Student: The target is a carboxymuconolactone decarboxylase-like domain-containing protein from Pseudomonadota: MEDLDHYEAIPEFNRLRNEVLWGDVWKQTELSLRDRSLVTCAILGALGKTSELEYHMGLGIENGLTPDELRGLVVQLAIYSGWPNGVAAAKAGLAIFKADSQKSE

The starting binder is a nanobody: AVQLQASGGGFVQPGGSLRLSCAASGFTFRYYAMGWFRQAPGKEREFVSAILAFTGITYYADSVKGRFTISRDNSKNTVYLQMNSLRAEDTATYYCAAALGRKILSGRPDYWGQGTQVTVSS

Structure prediction before any mutation:
């Protein structure tokens, strides 16, 4: 769950987050939750918003993205938005990628 | 090494309450969905409840809805199961489990705990 102190400190910003962002836009069906998460991750990665990207990669897994799809996103970002953005995105997803790699049978 | 340590089991009368805890270590807790399963003697292990890591969405088996509440505390790397209105058929060993995403809802999560015994008897 995301730390919300900065939203709670700005009541109207917090209201818009709850009612418009999560309560409206994220419930719209033109994009599935999975696709909306992938688009959101791509935008955050291209803009270098690493902290928000880390959160949204985790949410994306819960919305149906796979770790392999997020690996593909990192590669796409490196090529189309610059190699350093790809490096930052790799770091943002690192806990997910390591957890995926550490499973054993 | 991954460890899931369940505790809080015991003997309770029908209608009573128990609160199970599961402390986790050895993985990044905030990324993992957490869940509870149970197994009575002679029966297959069955899903009880789960809570997703990022959305916080909760799931319950039909047999426990309205009586059990799952929660988590990321600061303590702990998941809880509050069990109210307990019945004899709730008697089982309760196991906590962890998985990425909705895999927690399957009978094949990524990690299992050792379990804690719950016995509901007059």
């Amino acid at each position: 769950m995301e730390d919300l102190d900065h939203y709670e400190a700005i009541p109207e910003f917090n209201r818009l987050r709850n009612e418009v962002l999560w309560g409206d836009v994220w419930k719209q069906t033109e994009l599935s939750l999975r696709d909306r998460s992938l688009v959101t991750c791509a935008i955050l990665g291209a803009l270098g918003k690493t902290s928000e990207l880390e959160y949204h990669m985790g949410l994306g897994i819960e919305n149906g993205l796979t770790p392999d799809e997020l690996r593909g996103l990192v590669v796409q970002l490196a090529i189309y938005s610059g190699w350093p953005n790809g490096v930052a995105a790799a770091k943002a997803g690192l806990a997910i990628f390591k957890a995926d790699s550490q499973k054993s049978e | 090494a991954v460890q899931l340590q369940a505790s809080g089991g015991g003997f309770v009368q029908p209608g009573g309450s128990l609160r199970l805890s599961c402390a986790a270590s050895g993985f990044t807790f905030r990324y993992y969905a957490m869940g509870w399963f149970r197994q009575a003697p002679g029966k297959e292990r069955e899903f009880v409840s789960a809570i997703l890591a990022f959305t916080g969405i909760t799931y319950y088996a039909d047999s426990v809805k309205g009586r059990f509440t799952i929660s988590r505390d990321n600061s303590k790397n702990t998941v809880y199961l509050q069990m109210n209105s307990l019945r004899a058929e709730d008697t089982a060993t309760y196991y906590c489990a962890a998985a990425l995403g909705r895999k927690i809802l399957s009978g094949r999560p990524d990690y299992w705990g050792q379990g804690t015994q719950v016995t509901v008897s007059s």

Where do they meet?

Tutor: At a mostly helical site. The binder's CDR1 loop lies against target Glu54, Ala95, Ile96 and Ala99, while CDR2 gathers around target Glu62 and covers Tyr55, Gly58 and Leu59. CDR3 reaches target Glu62 and Lys103. Numbering is sequential along each chain, rather than by an antibody scheme. Every structure, and every verdict on binding, is computed rather than measured.

Student: The first trial is A53Y in the binder's CDR2. Is predicted binding stronger or weaker than at the start?

Tutor: Neither; about equal. Binder Tyr53 keeps alanine's backbone hydrogen bond to target Glu62 and adds a hydrogen bond to the backbone of target Met1, with no evident benefit. The starting design remains the current lead.

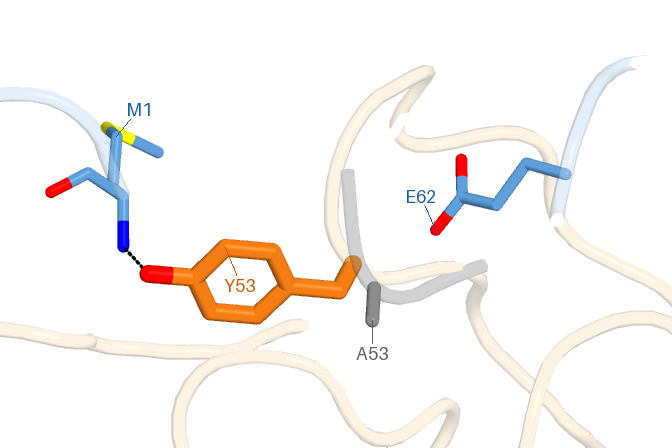
A53Y near target Met1 and Glu62, with the old side chain gray, the new one orange and target residues blue. In every panel, a dashed line is a polar contact in that particular model; the description keeps to bonds found in a majority of the models.

Student: Which better describes Y111M, in CDR3: a stronger predicted binder than the current lead, or a weaker one?

Tutor: Neither; it ranks alongside it. Binder Tyr111 only grazes target Gln102, and methionine makes no lasting contact, so there seems little to lose. Tyrosine stays.

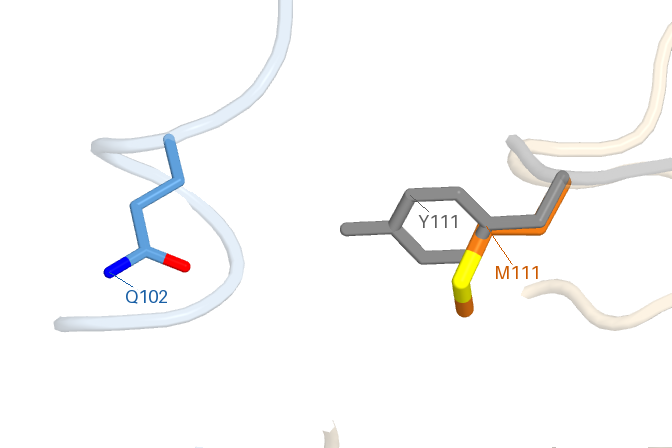
Y111M beside target Gln102.

Student: Does L100N, also in CDR3, do anything to binding?

Tutor: Yes, it is predicted to weaken it. Binder Leu100 lightly brushes target Ala99 and Asp100, whereas the asparagine variant cannot be placed reliably on the target. Leucine is retained, and its nonpolar bulk may matter more than those light contacts suggest.

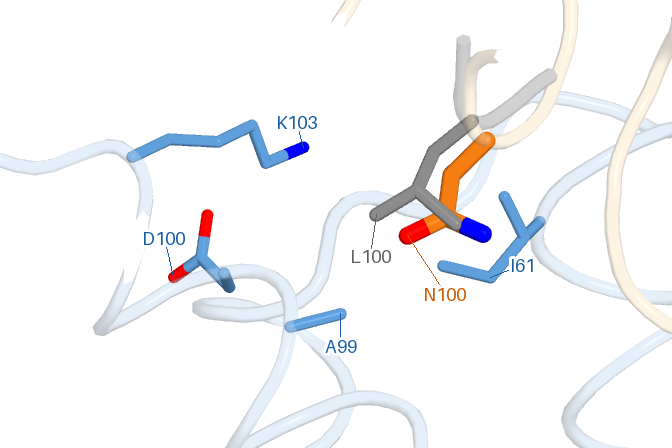
L100N with target Ile61, Ala99, Asp100 and Lys103.

Student: Pick the word for binding with Y31R, in CDR1: stronger or weaker?

Tutor: Weaker, by prediction. Binder Tyr31 hydrogen-bonds to target Glu54 and rests against Glu54, Ala95 and Ile96. Arginine could in principle pair with the glutamate, but no dependable arrangement emerges. A flexible, charged chain probably replaces the ring poorly on this partly nonpolar patch.

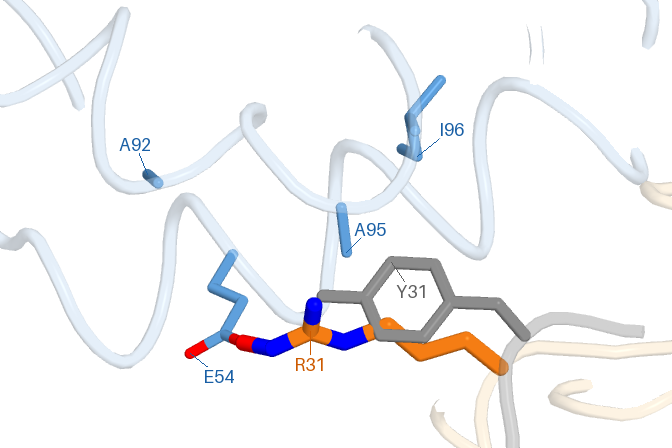
Y31R among target Glu54, Ala92, Ala95 and Ile96.

Student: Does F54M, in CDR2, make a stronger binder or a weaker one?

Tutor: Neither; modelled binding is equivalent. Like binder Phe54, methionine lies against target Tyr55, Gly58, Leu59 and Glu62 and makes a backbone hydrogen bond to Glu62. A pliable hydrophobic chain can apparently stand in for the ring, though the current lead keeps phenylalanine.

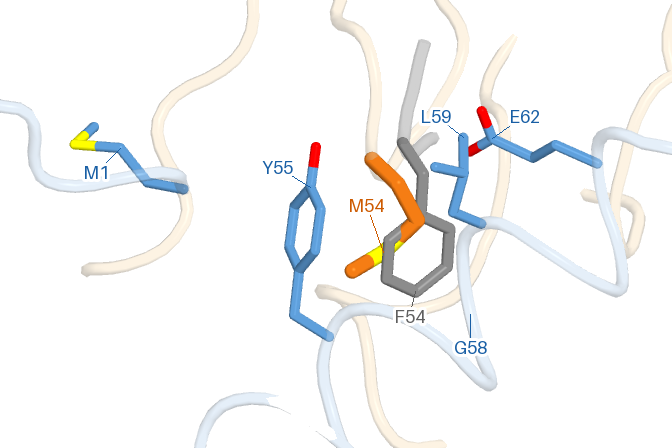
F54M with target Met1, Tyr55, Gly58, Leu59 and Glu62.

Student: Does Y31N affect binding at all?

Tutor: Yes, computed binding weakens, and the edit is dropped. The complex is too uncertain to read new contacts from. Asparagine can form hydrogen bonds, but is probably too short and polar to cover target Ala95 and Ile96 as binder Tyr31 does.

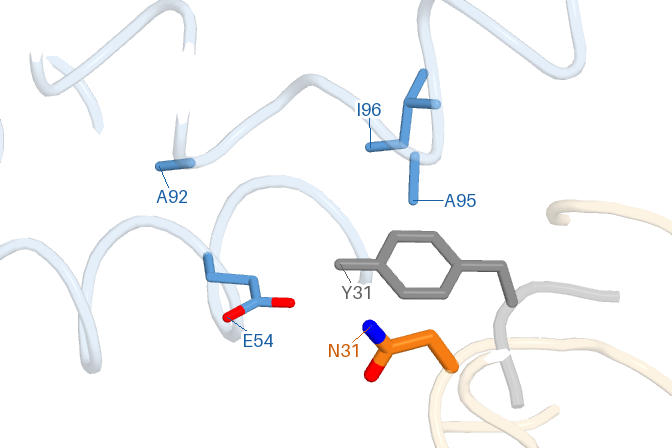
Y31N among target Glu54, Ala92, Ala95 and Ile96.

Student: Stronger or weaker for T55K, in CDR2?

Tutor: Neither; the prediction is about level. Binder Thr55 makes both backbone and side-chain hydrogen bonds to target Glu62. Lysine gives these up and leans on target Trp22 and Leu59, presumably through its hydrocarbon stem. The new packing may offset the lost bonds, but threonine stays.

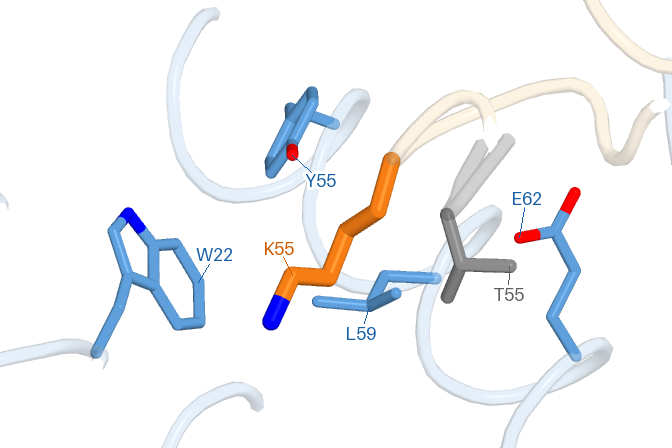
T55K with target Trp22, Tyr55, Leu59 and Glu62.

Student: Is the L52G variant a stronger binder than the current lead, or a weaker one?

Tutor: A weaker one, as modelled. Binder Leu52 in CDR2 sits against target Glu62, and with glycine the binder finds no convincing placement. Removing the side chain likely costs that packing and may also loosen the loop.

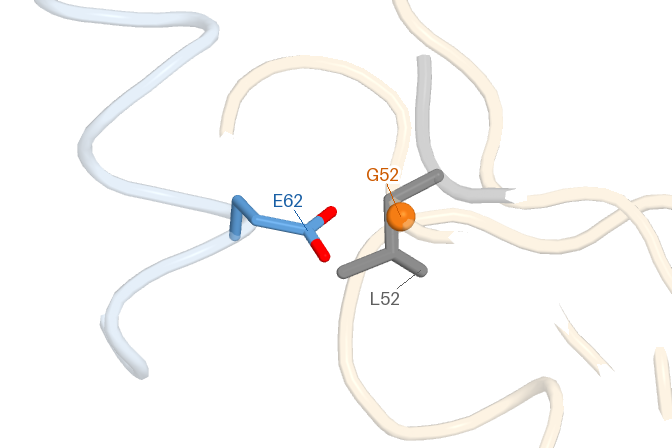
L52G beside target Glu62.

Student: Does T55H make any difference?

Tutor: Yes, it lowers predicted binding, leaving no trustworthy picture of the complex. Losing binder Thr55's bonds to target Glu62 cannot be the whole explanation, since lysine loses them without penalty. Perhaps histidine's rigid ring cannot reach the alternative packing that lysine finds.

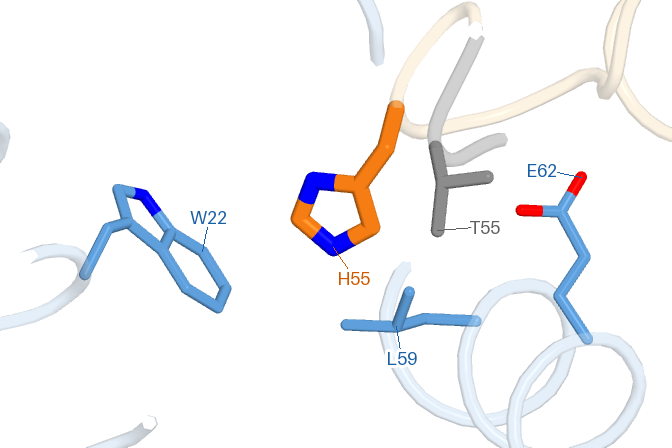
T55H with target Trp22, Leu59 and Glu62.

Student: Which word fits Y32D, in CDR1: stronger or weaker?

Tutor: Weaker, the prediction says. Binder Tyr32 rests on target Ala99, while the aspartate variant has no well-defined fit. Holding a charge against alanine's methyl group would plausibly be costly. The starting design is still the current lead.

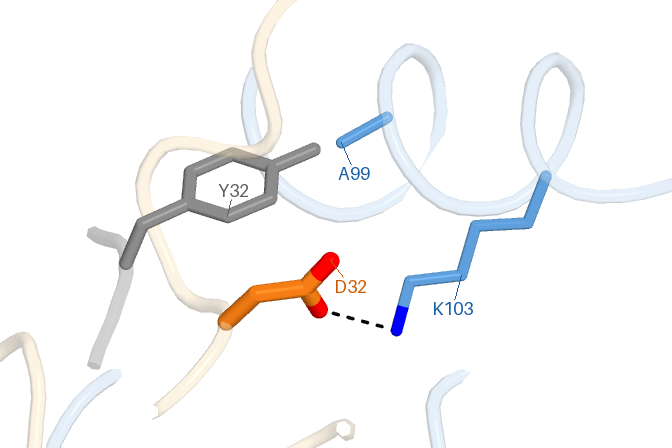
Y32D near target Ala99 and Lys103.

Student: And Y32M at the same position: a stronger binder or a weaker one?

Tutor: A stronger one by prediction, and it becomes the current lead. Binder Met32 only skims target Ala99, where tyrosine makes fuller contact, so the contacts do not explain the gain.

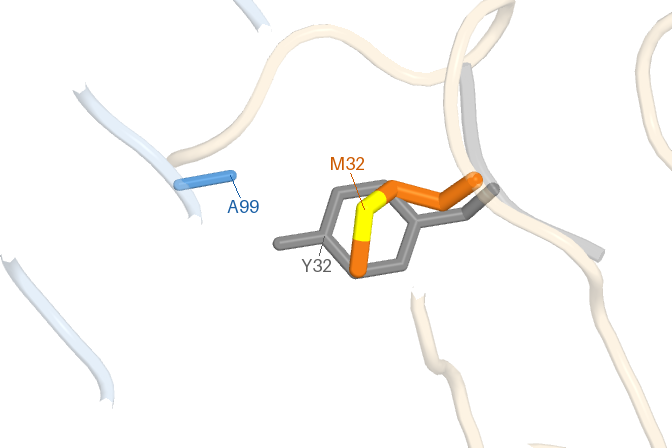
Y32M beside target Ala99.

Student: With Met32 carried forward, does A53E do anything to binding?

Tutor: Yes, it is expected to weaken it. Binder Ala53 makes a backbone hydrogen bond to target Glu62, and the glutamate variant cannot be positioned with confidence. Since the larger tyrosine is tolerated in the earlier trial, repulsion from Glu62 is a likelier cause than size.

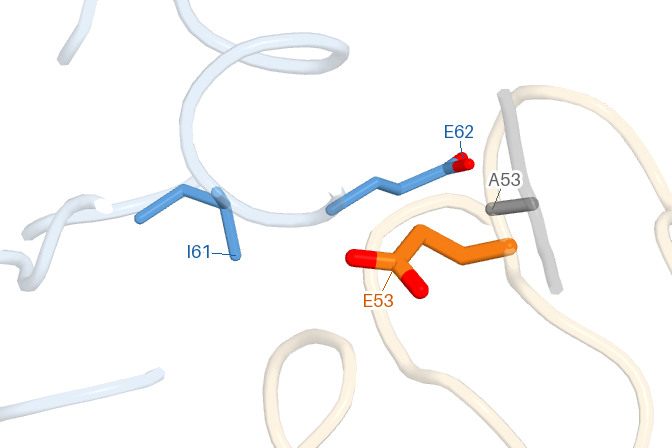
A53E near target Ile61 and Glu62.

Student: Is binding stronger or weaker with Y111R?

Tutor: Neither; it is computed to be about equal. In the current lead, binder Tyr111 now hydrogen-bonds to target Gln102. Arginine bonds to both that residue's side chain and its backbone, without advantage, so tyrosine stays. Together with the methionine trial, this suggests a tolerant position.

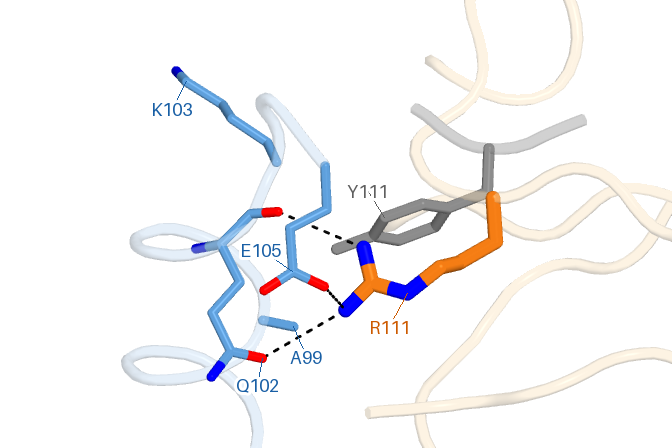
Y111R with target Ala99, Gln102, Lys103 and Glu105.

Student: Which describes D110Y, in CDR3: a stronger binder or a weaker one?

Tutor: A stronger one, as predicted by the modelling, so Tyr110 joins Met32 in the current lead. Binder Asp110 scarcely reaches target Lys103, whereas tyrosine settles against both target Ala99 and Lys103. A close approach between the binder's own Lys103 and target Lys103 also disappears. Added packing and reduced repulsion could each contribute.

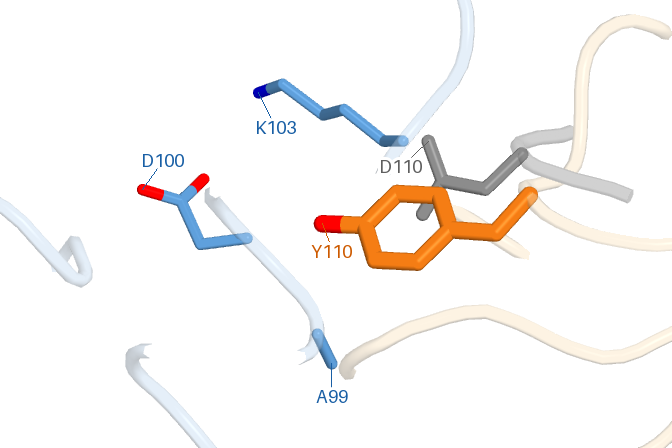
D110Y with target Ala99, Asp100 and Lys103.

Student: Does Y31F change binding at all?

Tutor: Yes, it strengthens predicted binding, and the edit is carried forward. Binder Phe31 loses tyrosine's hydrogen bond to target Glu54, but keeps the packing against Glu54, Ala95 and Ile96 and adds target Gly58. Without the hydroxyl, the ring may sit more snugly. Given the arginine and asparagine trials, nonpolar coverage seems to count for more here than polar bonding.

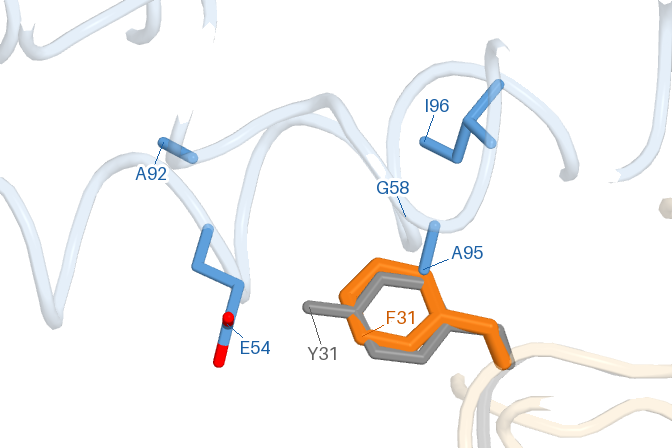
Y31F among target Glu54, Gly58, Ala92, Ala95 and Ile96.

Student: Pick the word for F54Y: stronger or weaker?

Tutor: Far weaker in the prediction, so phenylalanine stays. Binder Tyr54 keeps the contacts with target Tyr55, Gly58, Leu59 and Glu62, including the backbone hydrogen bond. The losses are in CDR1: binder Thr28 leaves target Ala95, and binder Phe31 leaves target Gly58 and Ile96. Since methionine is tolerated earlier, the hydroxyl's polarity or added reach may suit this spot poorly and shift the binder.

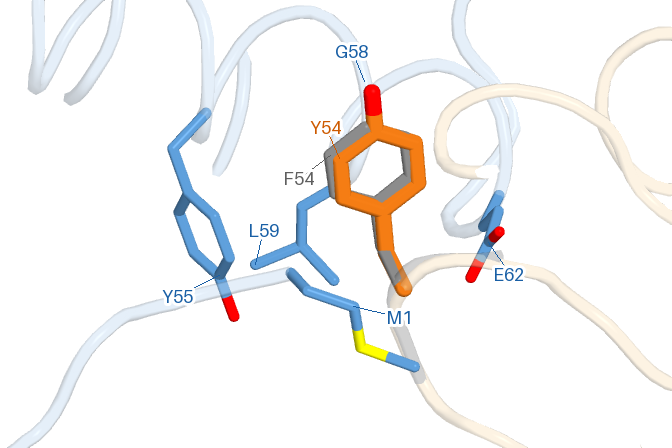
F54Y with target Met1, Tyr55, Gly58, Leu59 and Glu62.

Student: Which design ranks best overall?

Tutor: The one carrying Y31F, Y32M and D110Y. Its predicted binding is far better than the start's, though confidence in the modelled interface is only moderate. Its sequence is: AVQLQASGGGFVQPGGSLRLSCAASGFTFRFMAMGWFRQAPGKEREFVSAILAFTGITYYADSVKGRFTISRDNSKNTVYLQMNSLRAEDTATYYCAAALGRKILSGRPYYWGQGTQVTVSS

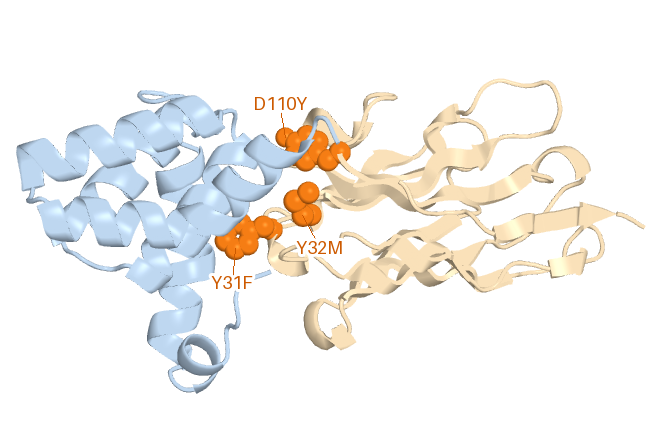
The whole final complex, with the target pale blue, the binder pale orange and the side chains from Y31F, Y32M and D110Y as orange spheres.

Student: So what does this target want from a binder?

Tutor: The predictions favor nonpolar coverage of its helices, with polar contacts at two glutamates. Target Glu62 takes hydrogen bonds from binder Ala53 and Thr55, packing from binder Leu52, and a bond to its backbone from binder Arg102. Target Glu54 forms a salt bridge with binder Arg30.

Around these, they favor a ring without a hydroxyl at binder position 31, and phenylalanine or methionine at 54. Binder Met32, Leu100 and Tyr110 supply uncharged bulk around target Ala99, while binder position 111 is permissive.

On the binder, they argue against acidic residues at 32 and 53, arginine or asparagine at 31, asparagine at 100, glycine at 52, histidine at 55 and especially tyrosine at 54.